# Shaping a minibinder against an F5/8 type C domain-containing protein

Our target was an F5/8 type C domain-containing protein, or possibly one domain of it: MKKIGEYTCRGRVKRNTTQRITLFDGRFDTGYKVTSFYVLPEDPTVAAEDVTGVLATEPGAATLDWNLGDQRQIAWAGNKSDSSSSTQMTVIDPDNFIVEDLFFYGDNPFGSTSRVNYMITMEKYETTDWRGALAMVRNSAQSSSSTT

Our starting binder was this: DSVPDLSKRELRRVLRRLRREAKRIGGSATRTYSDGSSITVTYDPNKKKYTSLIIRYLPDGEDYQIFTYREN

The structures and binding effects I'll describe were all computed, and experiments might tell a different story.

## The binder's strands and their connecting loop

Let's begin with Y57→N, in the binder's third strand, where the tyrosine had no lasting contact with the target. If I had to sum up the prediction in a word, it would be better. The asparagine made no lasting contact either, but binder Y64 gained a backbone hydrogen bond with target R12, while binder Q65 let go of target Q19 and R20. Any benefit was probably indirect. This variant became the template, meaning the best design so far and the basis for further mutations.

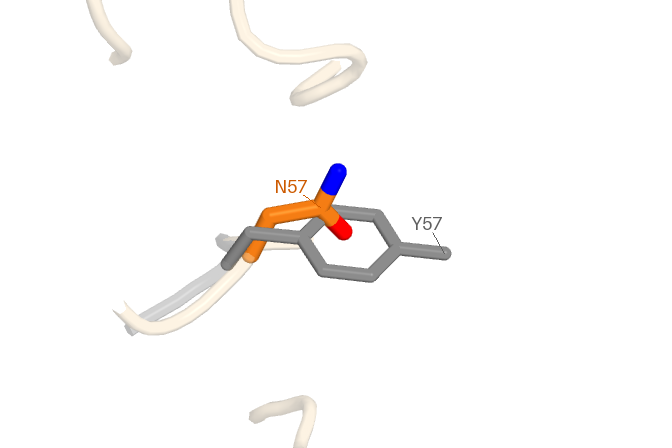
Here is Y57→N, old side chain gray and new orange, with no target residue (otherwise blue) near enough to draw. Here and below, any dashes link polar atoms that lie close in one sampled model; a bond that most other predictions lack is treated as absent in the text.

The next variant paired Q65→T with Y69→F in the fourth strand. Q65 had hydrogen-bonded to target Y118. Y69 had bonded to the backbone of target I4 and nestled against target G5, E6, Y7, F24 and K124. With both mutations in place, the binder was predicted to hold the target more loosely. T65 only grazed the surface, and F69 kept just target Y7. Either lost hydrogen bond could have mattered.

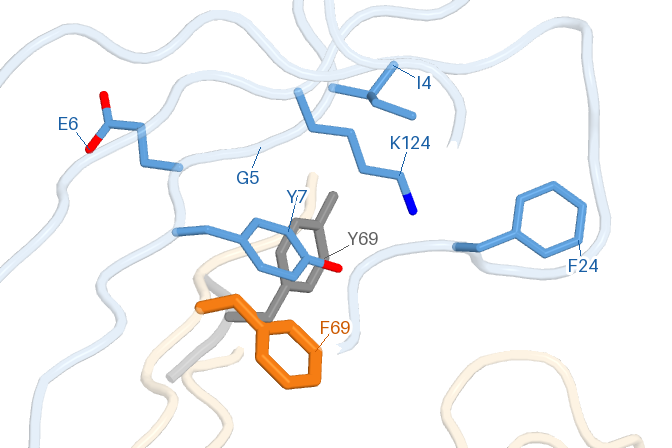
Y69→F appears with target I4, G5, E6, Y7, F24 and K124.

R70→E reversed a charge on the same strand, where the arginine had both a backbone hydrogen bond and a salt bridge with target E6. Variant against template, the predicted advantage went to the template by a wide margin. The backbone bond survived, but the salt bridge vanished, as did binder Y69's bond to target I4. Placing one acid beside another likely caused repulsion, which a new bridge from binder E71 to target K124 apparently could not offset.

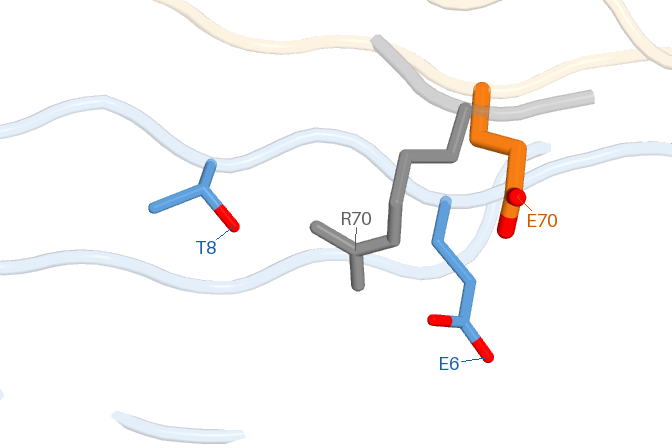
R70→E is shown beside target E6 and T8.

Then came Y69→F alone, removing the hydroxyl from the tyrosine that bonded to target I4. In a word, the prediction was worse. The ring kept all its neighbours, but the hydrogen bond was gone, suggesting that an aromatic ring did only part of the job here.

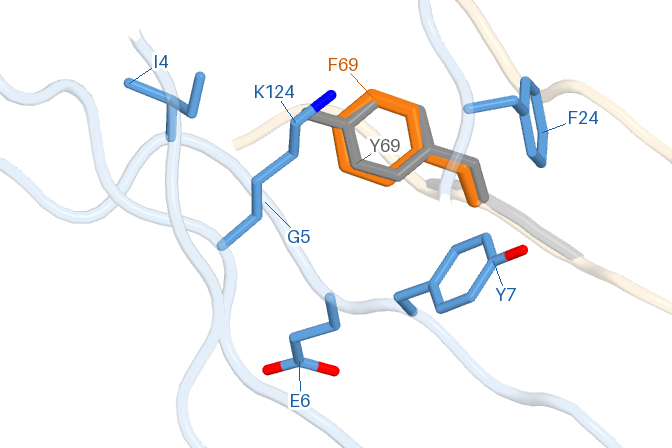
Y69→F sits among target I4, G5, E6, Y7, F24 and K124.

D63→A, in the loop before that strand, removed an acid that formed salt bridges with target R12 and R115. Once it was made, the binder was expected to bind more weakly. Alanine merely brushed target R12 and V13, and I suspect the cost lay in losing a negative charge beside those arginines.

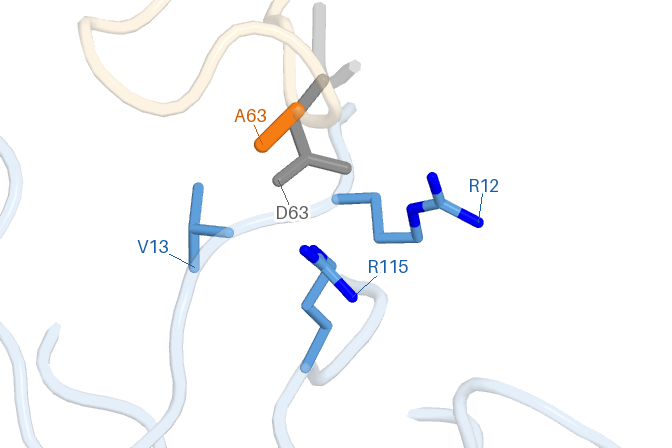
D63→A appears with target R12, V13 and R115.

## The helix and the target loop around F24

Two mutations arrived together in the binder's helix, K8→R and L15→F. K8 had no steady partner, while L15 rested on target F24. Set against the template for predicted binding, the variant had the advantage, and both mutations were carried forward. Binder R8 and L11 now lay against target F24, and F15 against target D25. Binder R56 also bonded to the backbone of target R20, although binder S52 and Y69 left target F24. The helix may have seated more snugly, but I can't credit either mutation alone.

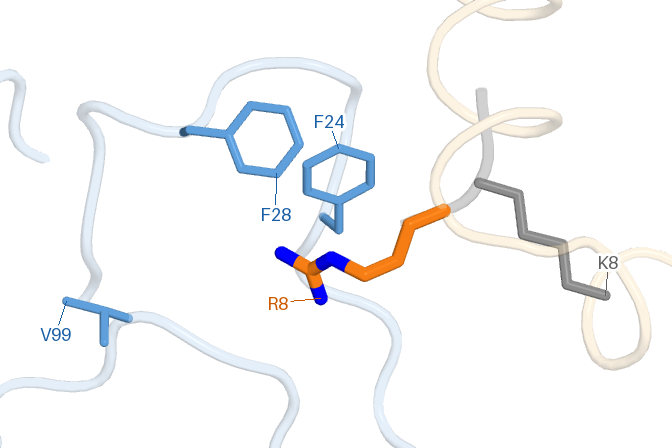
K8→R is shown with target F24, F28 and V99.

R8→W then replaced that arginine on target F24 with a bulky aromatic side chain. My one-word summary of the prediction would be worse. Tryptophan touched target G26 instead, and binder F15 moved from target D25 to F24, joined there by binder S52 and I54. Perhaps the rigid ring fitted this spot less well than arginine's flexible chain.

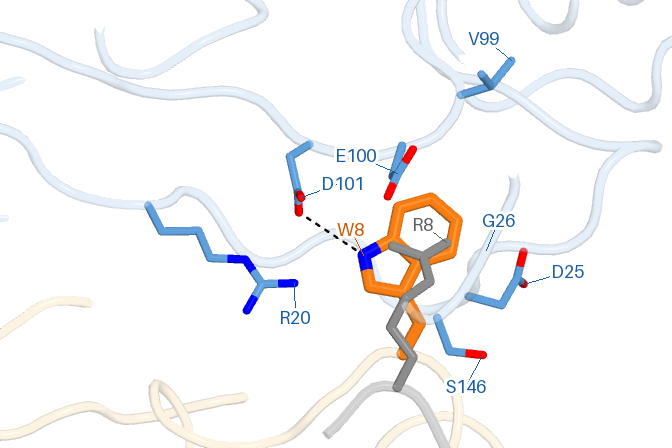
R8→W is drawn with target residues including R20, D25, G26 and D101.

## The third strand and its surroundings

L58→I changed a binder loop residue that leaned on target V13. With isoleucine there, the binder was predicted to bind about as before, and the template stayed. The new side chain only skimmed target R12 and Q19, so the old contact probably contributed little.

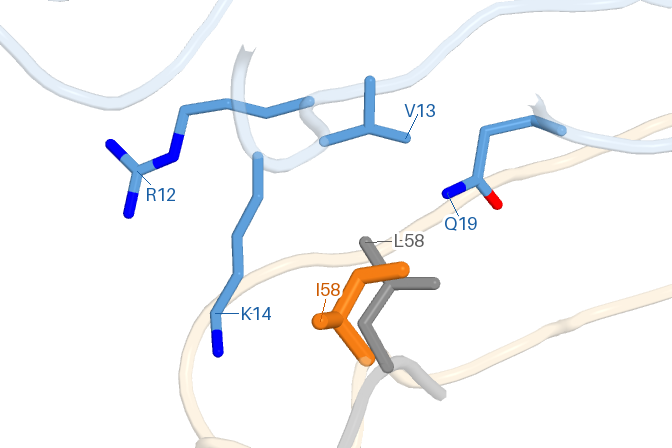
L58→I appears near target R12, V13, K14 and Q19, with the old binder overlaid on the new pose.

I54→V shortened a third-strand side chain that touched target T22. In computed binding, the advantage lay with the template. Valine made no steady contact, plausibly because it was too short to reach.

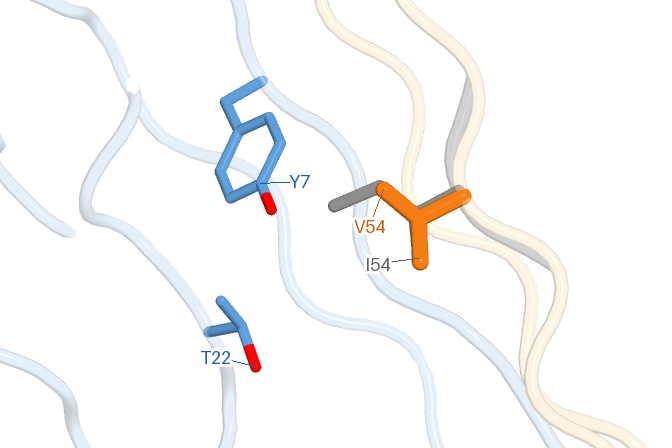
I54→V is shown beside target Y7 and T22.

Back in the loop, D60→P replaced an aspartate that lay against target K14 and formed a salt bridge with target R115. The word for this prediction would be neutral, and the template was kept. Proline found no steady partner, and binder L58 lost target V13. These lost contacts don't explain the tie.

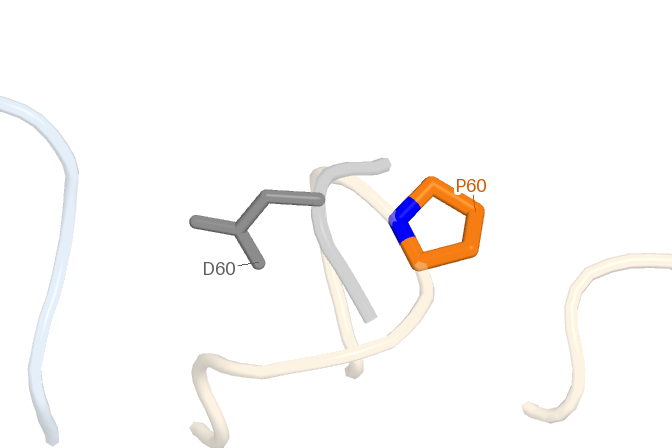
D60→P is shown with the old binder overlaid on the new pose and no target residue close enough to draw.

Another variant combined R19→K in the helix with R56→F in the third strand. R19 had held target D25 through a salt bridge and a hydrogen bond to its backbone, and R56 had bonded to the backbone of target R20. Once both were changed, the modelled grip loosened. Neither replacement kept a steady contact, and binder R8 slipped off target F24. Arginine's reach and hydrogen-bond donors were likely useful at one or both positions.

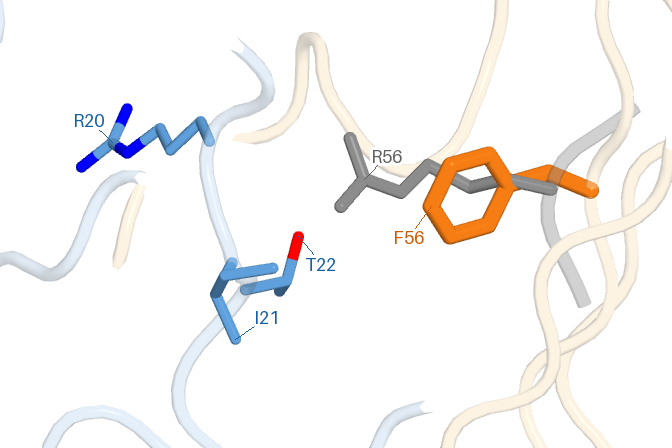
R56→F appears with target R20, I21 and T22.

## Along the paired strands

T68→L altered a fourth-strand residue whose backbone paired with target T8. Variant against template, predicted binding favored the variant, which became the new template. The backbone bond was unchanged. Elsewhere, target R27 gained a salt bridge with binder E71 and a contact with binder R19, though the latter brought like charges close. Leucine gained no contact itself, so a subtle repositioning is only my guess.

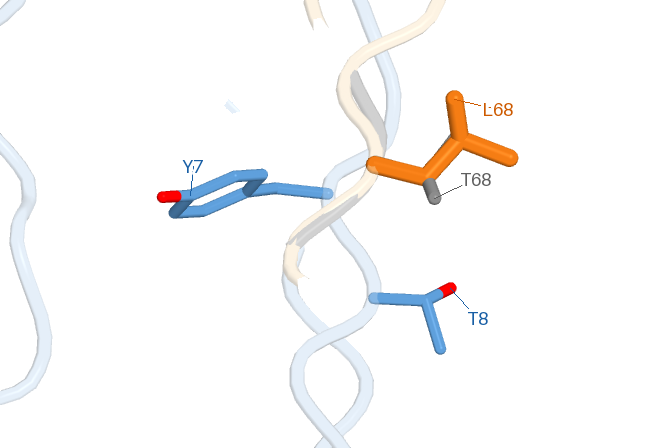
T68→L is shown beside target Y7 and T8.

Q65→L and R70→M made that strand more hydrophobic. Q65 had touched target G11, V13 and Y118 and hydrogen-bonded to target Q19 and Y118, while R70 paired with the backbone of target E6. If I had one word for the prediction, it would be worse, and by a long way. L65 kept only a nonpolar contact with target Y118. M70 retained the backbone pairing, but binder Y69 lost its bond to target I4. The missing hydrogen bonds were a likely cause, though I can't divide the blame between the mutations.

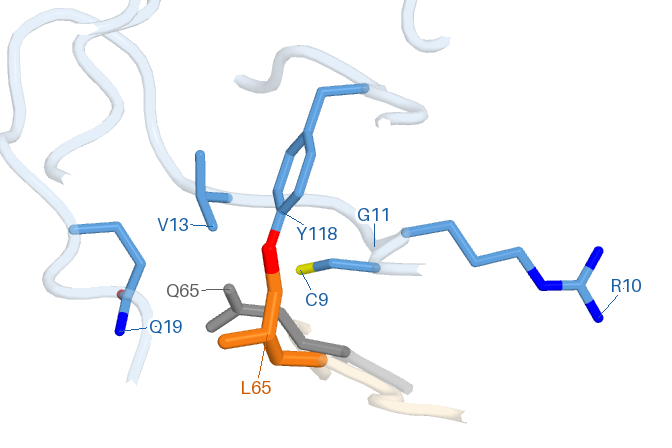
Q65→L sits among target residues including G11, V13, Q19 and Y118.

Y69→S put a small polar side chain where tyrosine had bonded to target I4 and covered target G5, E6, Y7 and K124. With serine in place, the binder was predicted to bind far more loosely. Serine still touched target Y7 and formed hydrogen bonds to target D25 and K124, but lost I4, G5 and E6. Taken with the phenylalanine result, this suggested that the site favored ring and hydroxyl together.

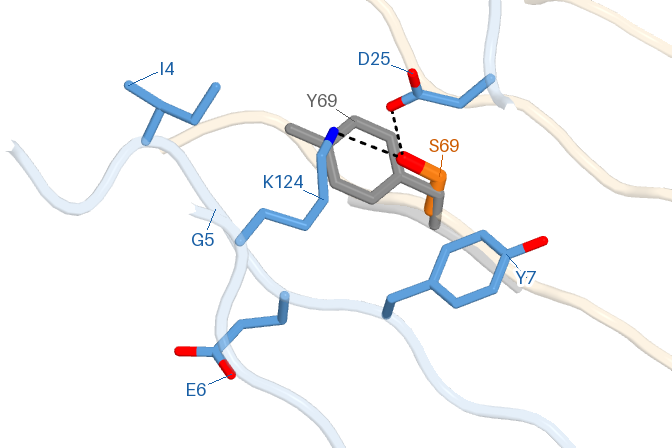
Y69→S appears with target I4, G5, E6, Y7, D25 and K124.

## Around target T22

L11→Q in the helix came with E62→Q in the loop. L11 had rested on target T22 and F24, and E62 had formed a salt bridge with target R115. On predicted binding, the template had a large advantage. Both glutamines made only glancing contact, binder R8 swung from target F24 toward E100 and D101, and binder R19 lost its bridge to target D25. Losing the hydrophobic contact, the charge pair or both could have been responsible.

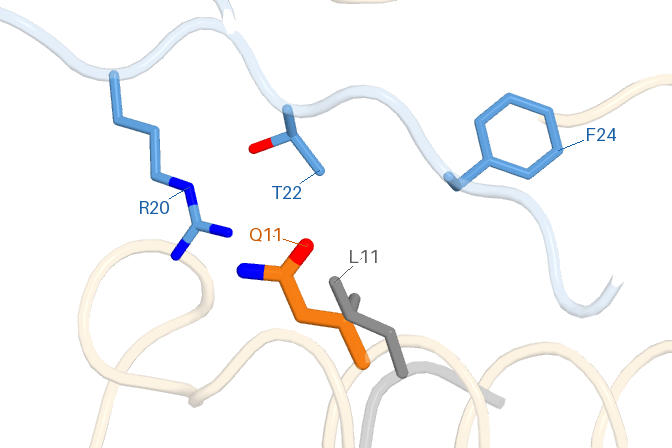
L11→Q is shown with target R20, T22 and F24.

I54→L kept the size of the third-strand residue on target T22 but moved its branch point. Summed up in a word, the prediction was worse. Leucine reached both target T22 and F24, and binder F15 also gained F24, but binder R8, L11 and R12 all lost it. Where valine had seemed too short, leucine may have crowded the helix.

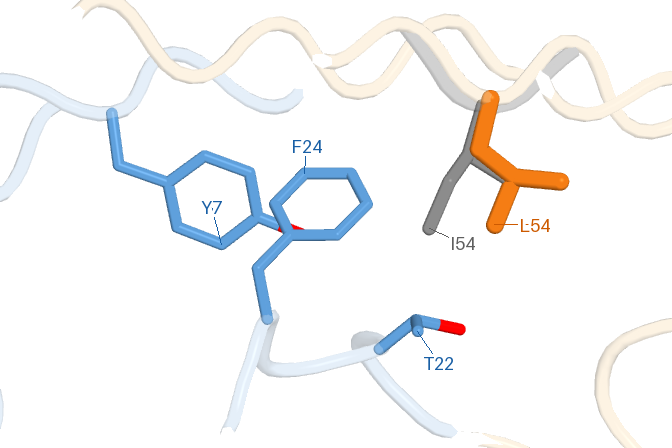
I54→L appears beside target Y7, T22 and F24.

## What the target wanted

The best design carried K8→R, L15→F, Y57→N and T68→L. It was predicted to bind far better than the start, with a confidently modelled interface.

Here is its sequence: DSVPDLSRRELRRVFRRLRREAKRIGGSATRTYSDGSSITVTYDPNKKKYTSLIIRNLPDGEDYQIFLYREN

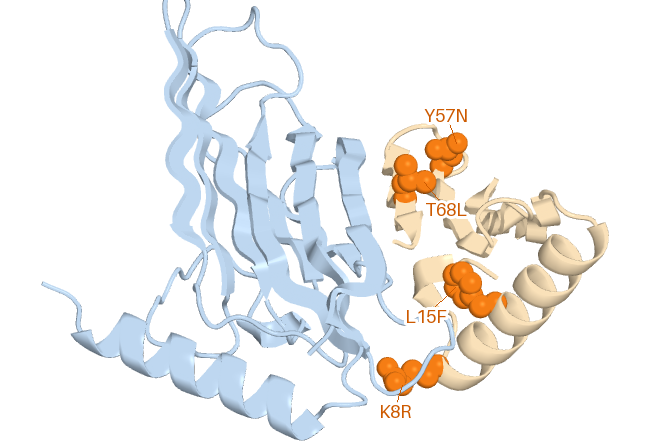
The whole complex shows the target in pale blue, the binder in pale orange and the side chains changed from the start as orange spheres.

So what did the predictions favor? At the centre was a binder strand pairing its backbone, at positions 64, 66, 68 and 70, with target R12, R10, T8 and E6. Along it, the clearest preference was for tyrosine at 69, with a ring to pack and a hydroxyl to reach target I4. Leucine beat threonine at 68. A hydrogen-bonding glutamine seemed to suit 65, though it was never changed alone. Binder F67 lay on target Y7, C9, I21 and T22 but went untested.

Around that strand, the predictions favored isoleucine at 54, asparagine over tyrosine at 57, and an acid at 63, perhaps also at 62, near target R12 and R115. Paired mutations pointed to binder R8 and a hydrophobic L11 on target F24, binder F15 and R19 on target D25, and binder R56 reaching the backbone of target R20. Binder positions 58 and 60 tolerated the mutations tried.

The predictions argued against an acid at 70 facing target E6, tryptophan at 8, a shorter or differently branched side chain at 54, and giving up either the ring or the hydroxyl at 69.